A minibinder against a Sutterellaceae esterase

The starting design is a 65-residue minibinder that rests three strands, a helix and adjoining loops against an esterase from Sutterellaceae. The structures described here, and the effect of each sequence change, are computed rather than measured.

Target: MVLMYLHGFRSSPDSNKGQVMREALGEKFTFLAPDLNASPLAVQKILLETVKDINPSQLCLAGSSLGGFYATWLAEKIGCRAILFNPATEPWCVINDYLGVQPIANTGRTIEVKPEFADQVKSMHCETIHPERYLVFLSTADEVLDWHKAQKKYCACRQILLPANTHEITDFEQCLSEIEHFAAAN

Starting design: MPHPDVRYTPRLERDAQGRPHLVNINRSKRTGELIVITRVEAAALTPDDRAYLAETYEENARRSR

The two are predicted to dock like this:
């Protein structure tokens, strides 16, 4: 069983969510966390290469924010399960607000957001999804994304609302038992 | 965007302490199989979020009939 973390925009594999899941679940699952600080087309290649030899029935994705958008794309592409944390639903609508050089949190590195990224990420949009593949965590006080958009997109999926929680999901360890249960193909 | 093959059923349920929860039950229209039960304690939500979820669960039920 493989658990693969997809970090969000300007984040990294070593984000708090990545560190918590690796520490708590890395002995039960083969834990993967590719670096997705690249163009959306490069992310497609990275994701497909990372999972090319993994049976989708043995794979669960865990995507945060923009990583949740990518996790949905990959889950629809190959038929694996995905856990989503405050997923972005239409990132092409906002990505041009970040054009230029952007810092990658806590790494000292940068990513350059280019004008072509909006169309590239839009091309990965899944209008129709297979709702049984997803477990979706939604913070009702998300200050970055409007949680109502994800609530509507994923309304047929398993949803766990985190009342008054924020985009980063404070006390993320509270999610670990549901993550483990869903990822274990129960 | 309610899924066309899913029946949505809103409920108001009480836990062991008598606290009300907003609940939505999703079943396959084709098989009747339970897909998922979503629940959240009503008191943990702001009044606006409570109203939003109650209205959204009811709208999904109407659109999926």

The binder's strands follow the target from C155 to L161. Binder Y8 lies against C155 and A156, N26 hydrogen-bonds to their backbone, and V36, T38 and V40 meet R158, Q159 and L161 respectively. Binder A44 and L45 cover target P163. From the binder's helix, D49, Y52 and L53 face a target helix bearing W147, H148, Q151 and K152. At the binder's N-terminus, M1 forms a backbone hydrogen bond with target K152, and H3 touches P131.

The first step, S28R in the binder's second strand, is predicted to be advantageous. The serine has no stable contact with the target, whereas arginine forms a salt bridge with target E132. Its length and positive charge probably let it reach a carboxylate that serine cannot. R28 is carried forward.

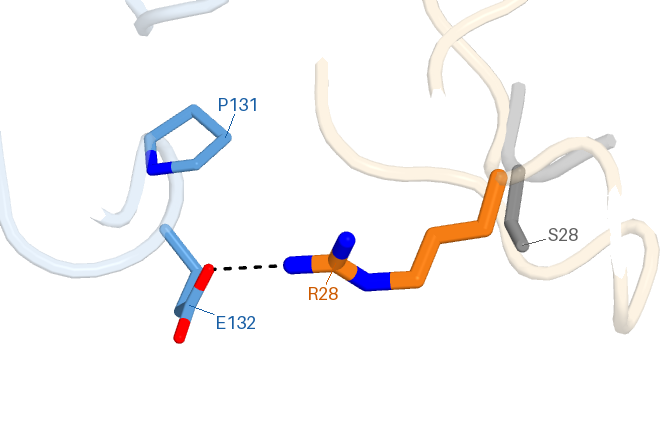
S28R near target P131 and E132, with the old side chain in gray, the new one in orange and target residues in blue. Here and below, any dashes link polar atoms that lie close in one sampled model; the text follows the consensus of the predictions, so the two can differ.

With D49W, in the binder's helix, computed binding drops sharply. Aspartate sits against target W147, and the variant has no reliable placement on the target. Two tryptophans can stack in principle, but there may be too little room here for an indole in place of a short acidic group.

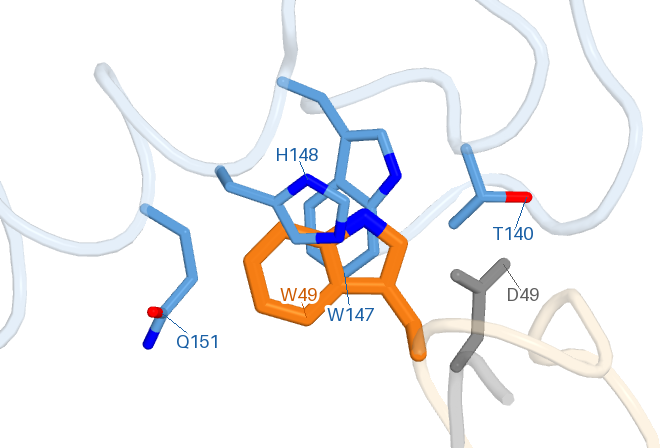
D49W, overlaid on the earlier pose, with target T140, W147, H148 and Q151.

I35D, in the third strand, is predicted to be neutral. Isoleucine only grazes target A156 and R158, and aspartate makes no lasting contact, so its charge gains nothing evident from the nearby arginine. The hydrogen bond from binder N26 to the C155 backbone also disappears, without apparent cost. The best design so far keeps I35.

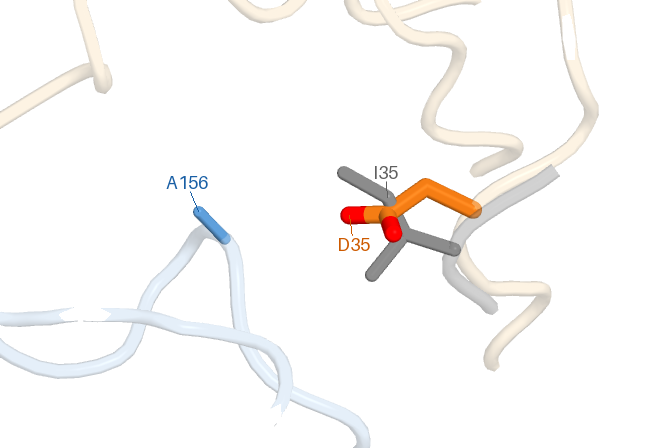
I35D beside target A156.

The loop mutation L45A is predicted to be severely damaging. Leucine rests on the ring of target P163, and with alanine no dependable complex emerges. A methyl group may be too small to cover the proline, or to support the loop that presents it.

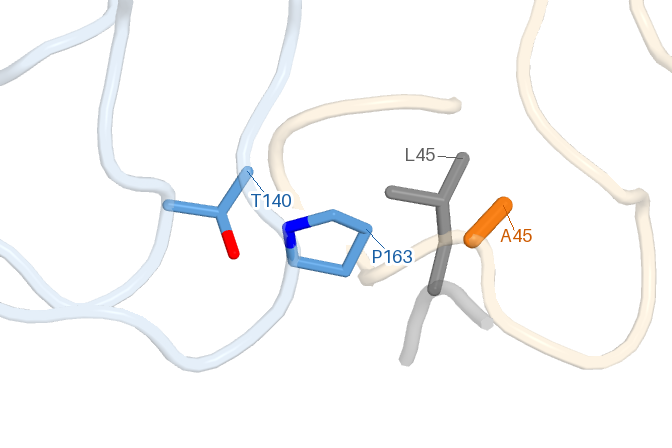
L45A, overlaid on the earlier pose, with target T140 and P163.

Predicted affinity is lower for V36L, in the third strand. Valine lies against target R158, while leucine, although larger, hardly meets it. The extra length may fit poorly where the binder's strand runs close to the target's, and valine stays.

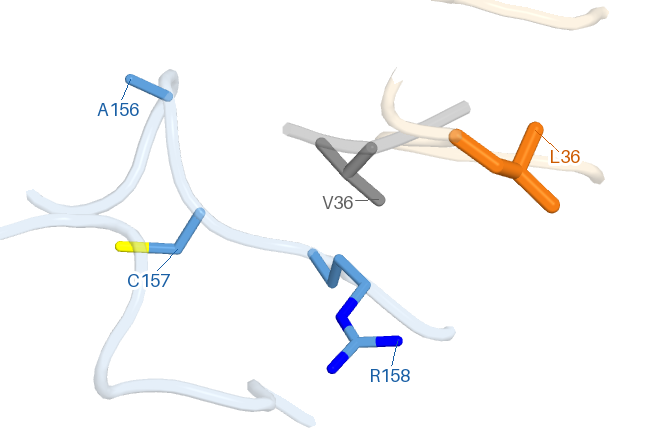
V36L with target A156, C157 and R158.

Y8K, in the first strand, is predicted to be strongly deleterious. The tyrosine covers target C155 and A156, and the lysine variant cannot be positioned with confidence. These small, largely nonpolar residues are likely better matched by a flat ring than by a flexible, charged chain.

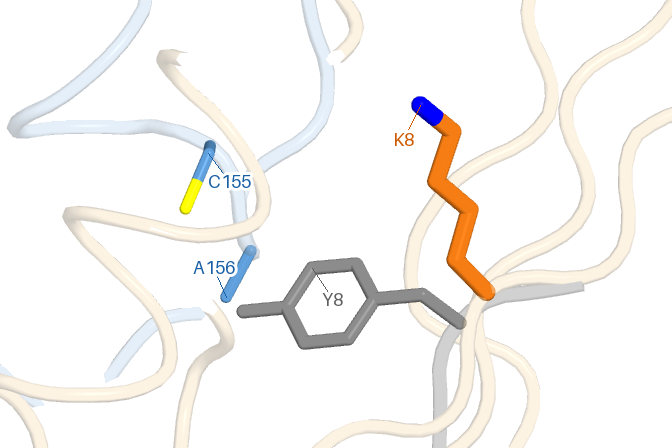
Y8K, overlaid on the earlier pose, with target C155 and A156.

The helix mutation L53F gives a design predicted to bind far more weakly. Leucine nestles among target W147, Q151 and L161, whereas phenylalanine leaves the binding mode uncertain. Both are hydrophobic, which suggests that shape matters here and that a rigid ring cannot replace the branched chain.

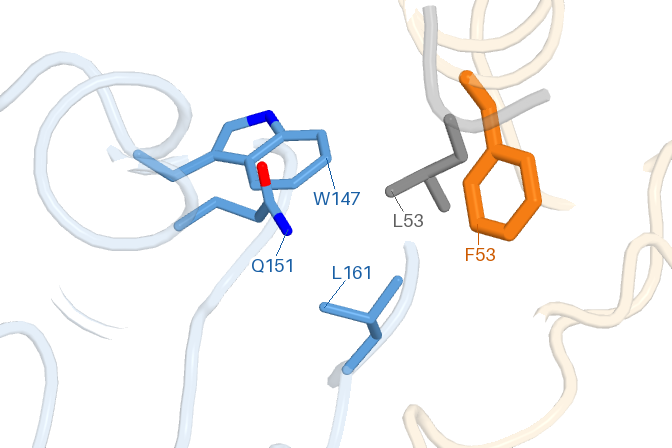
L53F among target W147, Q151 and L161.

Next door, Y52T sends computed binding steeply down. Tyrosine spreads across target W147, H148, Q151 and K152 and hydrogen-bonds to Q151, but threonine yields no trustworthy complex. It retains a hydroxyl, yet presumably lacks the reach and area to span this face of the target helix.

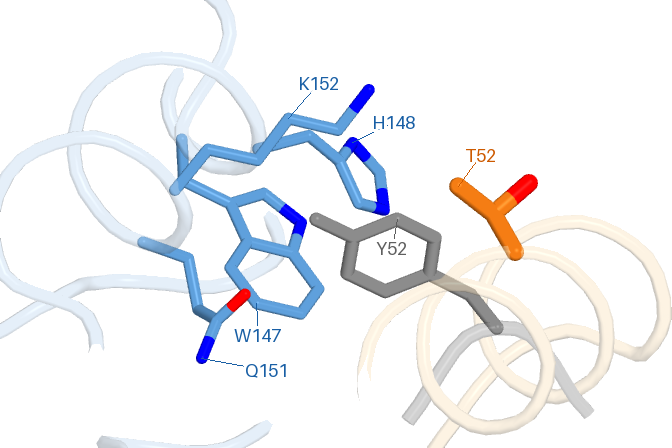
Y52T facing target W147, H148, Q151 and K152.

Y52W, at the same position, is predicted to bind more tightly. Tryptophan covers the same target residues without the hydrogen bond to Q151. Elsewhere, binder T38 loses contact with Q159, L45 with P163 and L53 with W147. A gain despite these losses, together with the threonine result, suggests that broad aromatic surface matters more here than a hydroxyl. W52 joins R28 in the best design so far.

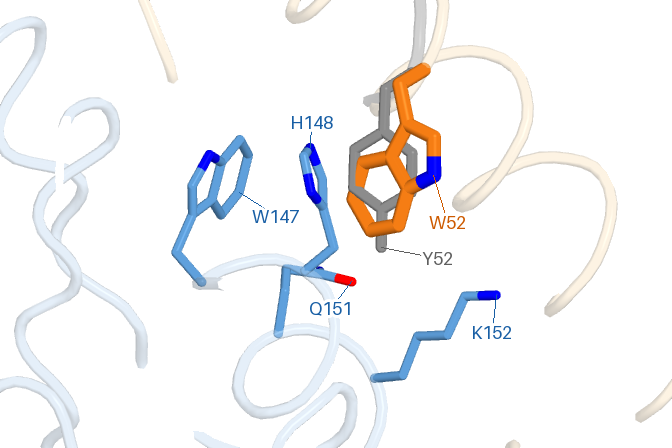
Y52W facing target W147, H148, Q151 and K152.

In this background, L53S is predicted to be highly damaging. The leucine's main partner is now target Q151, and with serine the binder finds no convincing position. A small polar group probably leaves a gap where leucine fills space beside W52.

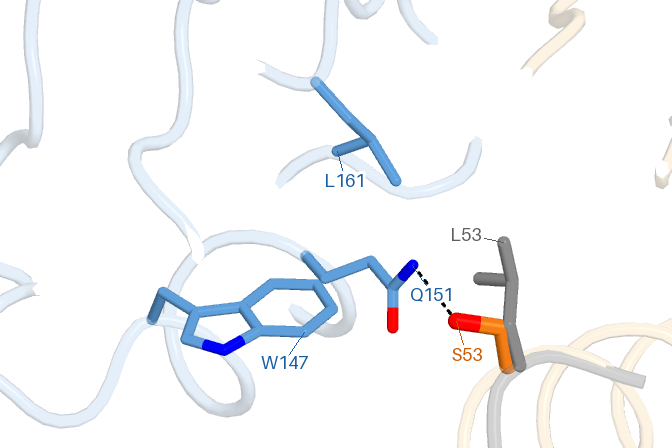
L53S with target W147, Q151 and L161.

Predicted affinity is also much lower with L53H. Leucine's contact with target Q151 gives way to an uncertain complex, even though histidine could in principle hydrogen-bond to a glutamine. Taken with phenylalanine and serine, this points to a need for both the shape and the nonpolar character of leucine, which is retained.

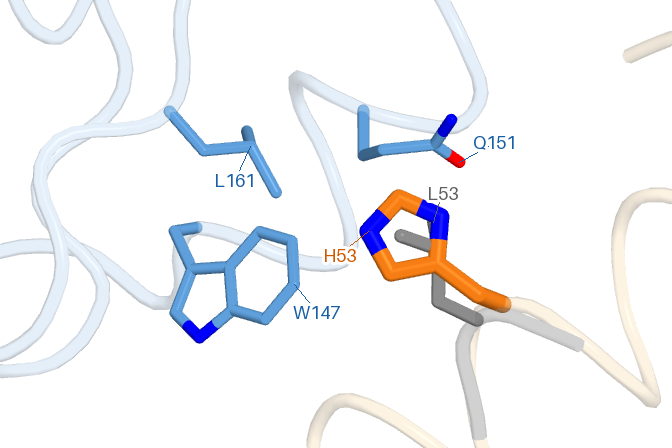
L53H, overlaid on the earlier pose, with target W147, Q151 and L161.

N26L, in the second strand, is predicted to be deleterious. Asparagine touches target A156 and hydrogen-bonds to the backbone of C155 and A156. Leucine keeps the touch but cannot make the bonds, and a hydrogen bond that binder H3 has by now formed with the I129 backbone is lost too. The likely lesson is that exposed backbone prefers an amide partner to a hydrocarbon of similar size.

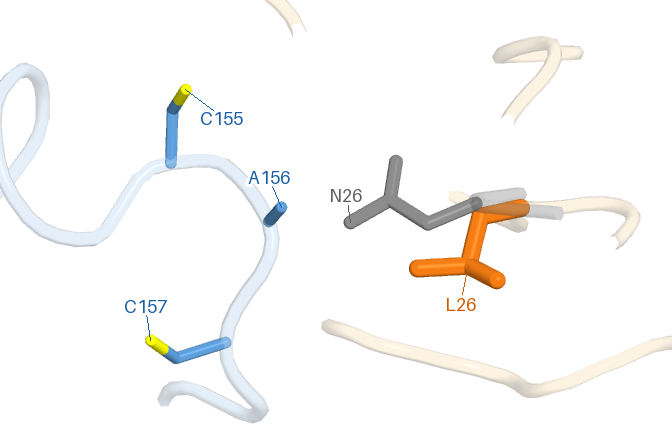
N26L beside target C155, A156 and C157.

For V36H, computed binding falls a long way. Valine's contact with target R158 is replaced by no credible arrangement of the two proteins. As with leucine, added bulk is a plausible cause, and an imidazole offers little attraction to arginine in return.

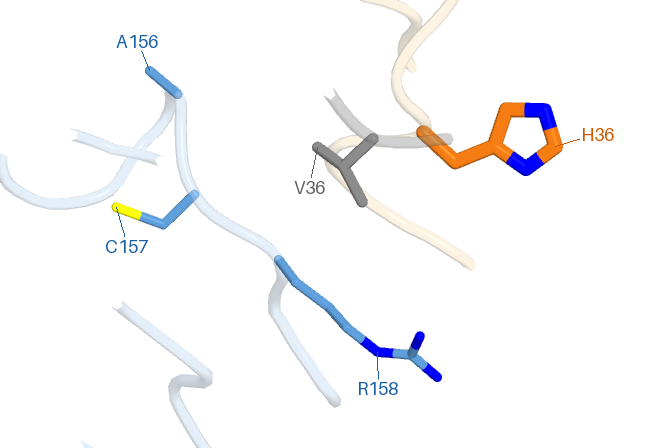
V36H, overlaid on the earlier pose, with target A156, C157 and R158.

H3S, in the N-terminal loop, is predicted to bind more weakly. Histidine leans on target P131 and hydrogen-bonds to the I129 backbone, while serine holds neither, and the binder shifts. Binder N24 takes over from N26 in bonding to the C155 backbone, I37 meets A156 and C157, and Y8 leaves C155 and A156. The histidine seems to help fix the binder's position, and it is kept.

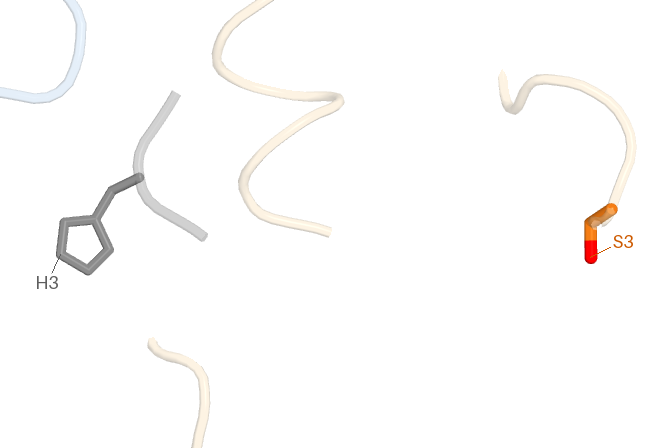
H3S, with the old binder overlaid on the new pose and no target residue near enough to be drawn.

Computed binding goes down with R28Q. The salt bridge to target E132 vanishes, and glutamine finds no regular partner. Since neither serine nor this longer neutral residue engages the target, arginine's charge and reach together appear to be what counts.

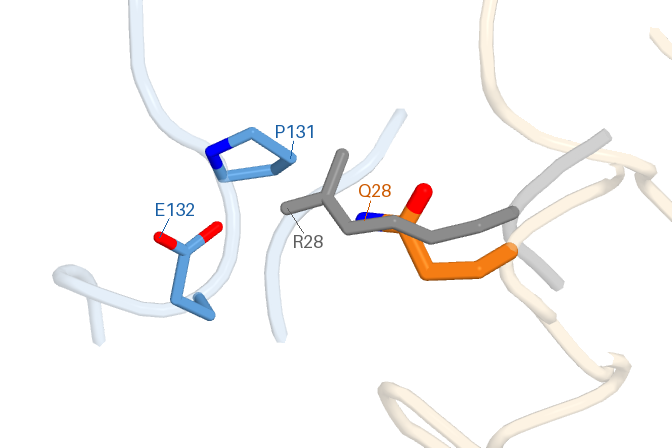
R28Q near target P131 and E132.

Y57Q, in the binder's helix, is predicted to be very damaging. The tyrosine only brushes target Q151, yet the glutamine variant has no well-defined docking position. So slight a contact does not explain the result, although the ring may support the binder's own fold.

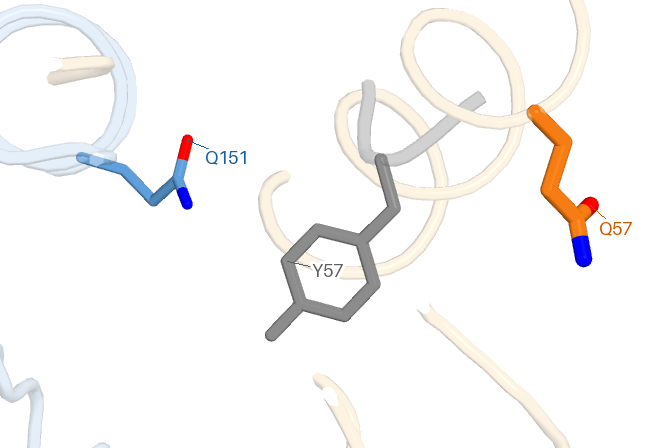
Y57Q, overlaid on the earlier pose, with target Q151.

V36A is predicted to be beneficial. Alanine still meets target R158, as valine does, while binder I35 gains contact with P131, and T38 returns to Q159 and hydrogen-bonds to its backbone. A smaller side chain apparently lets the strand settle closer, consistent with the losses for leucine and histidine. A36 is carried forward.

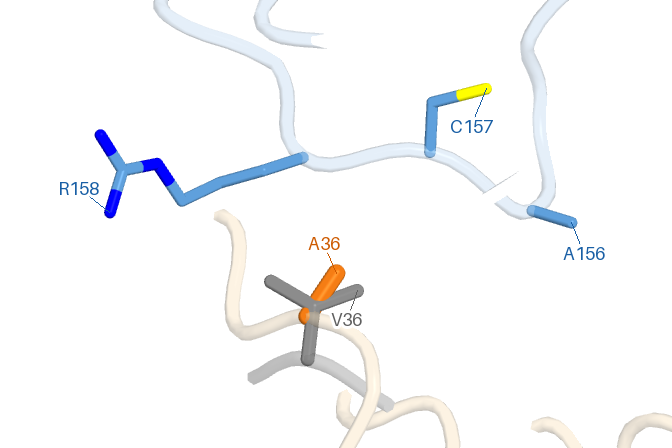
V36A with target A156, C157 and R158.

The best design overall combines S28R, V36A and Y52W. It is predicted to bind much more tightly than the starting design, and its interface is modelled with confidence.

Final design: MPHPDVRYTPRLERDAQGRPHLVNINRRKRTGELIAITRVEAAALTPDDRAWLAETYEENARRSR

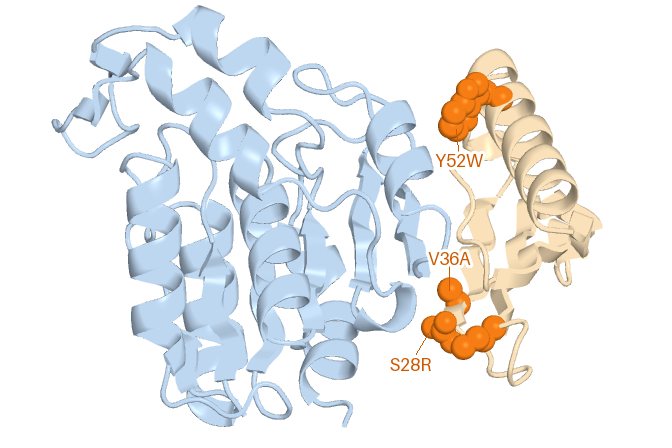
The final complex, with the target in pale blue, the binder in pale orange and the side chains that differ from the start as orange spheres.

Against the target helix from W147 to K152, the predictions favor a broad aromatic at binder position 52, with tryptophan ahead of tyrosine, flanked by leucine at 53 and aspartate at 49. In the final model, that aspartate touches W147 and hydrogen-bonds to H148. Around target C155 and A156, they favor a ring at 8 and a hydrogen-bonding amide at 26. Opposite R158 they favor a small residue at 36, which appears to let T38 reach the Q159 backbone. At the edges, they favor arginine at 28 for E132, histidine at 3 for P131 and leucine at 45 for P163.

The changes to avoid, by the same predictions, are added bulk at 36 or 49, a ring or a small polar group at 53, small replacements at 3, 45 or 52, lysine at 8, and loss of the polar partners at 26 and 28. Position 35 accepts aspartate in the background tested, whereas Y57 is worth keeping despite how little of the target it touches.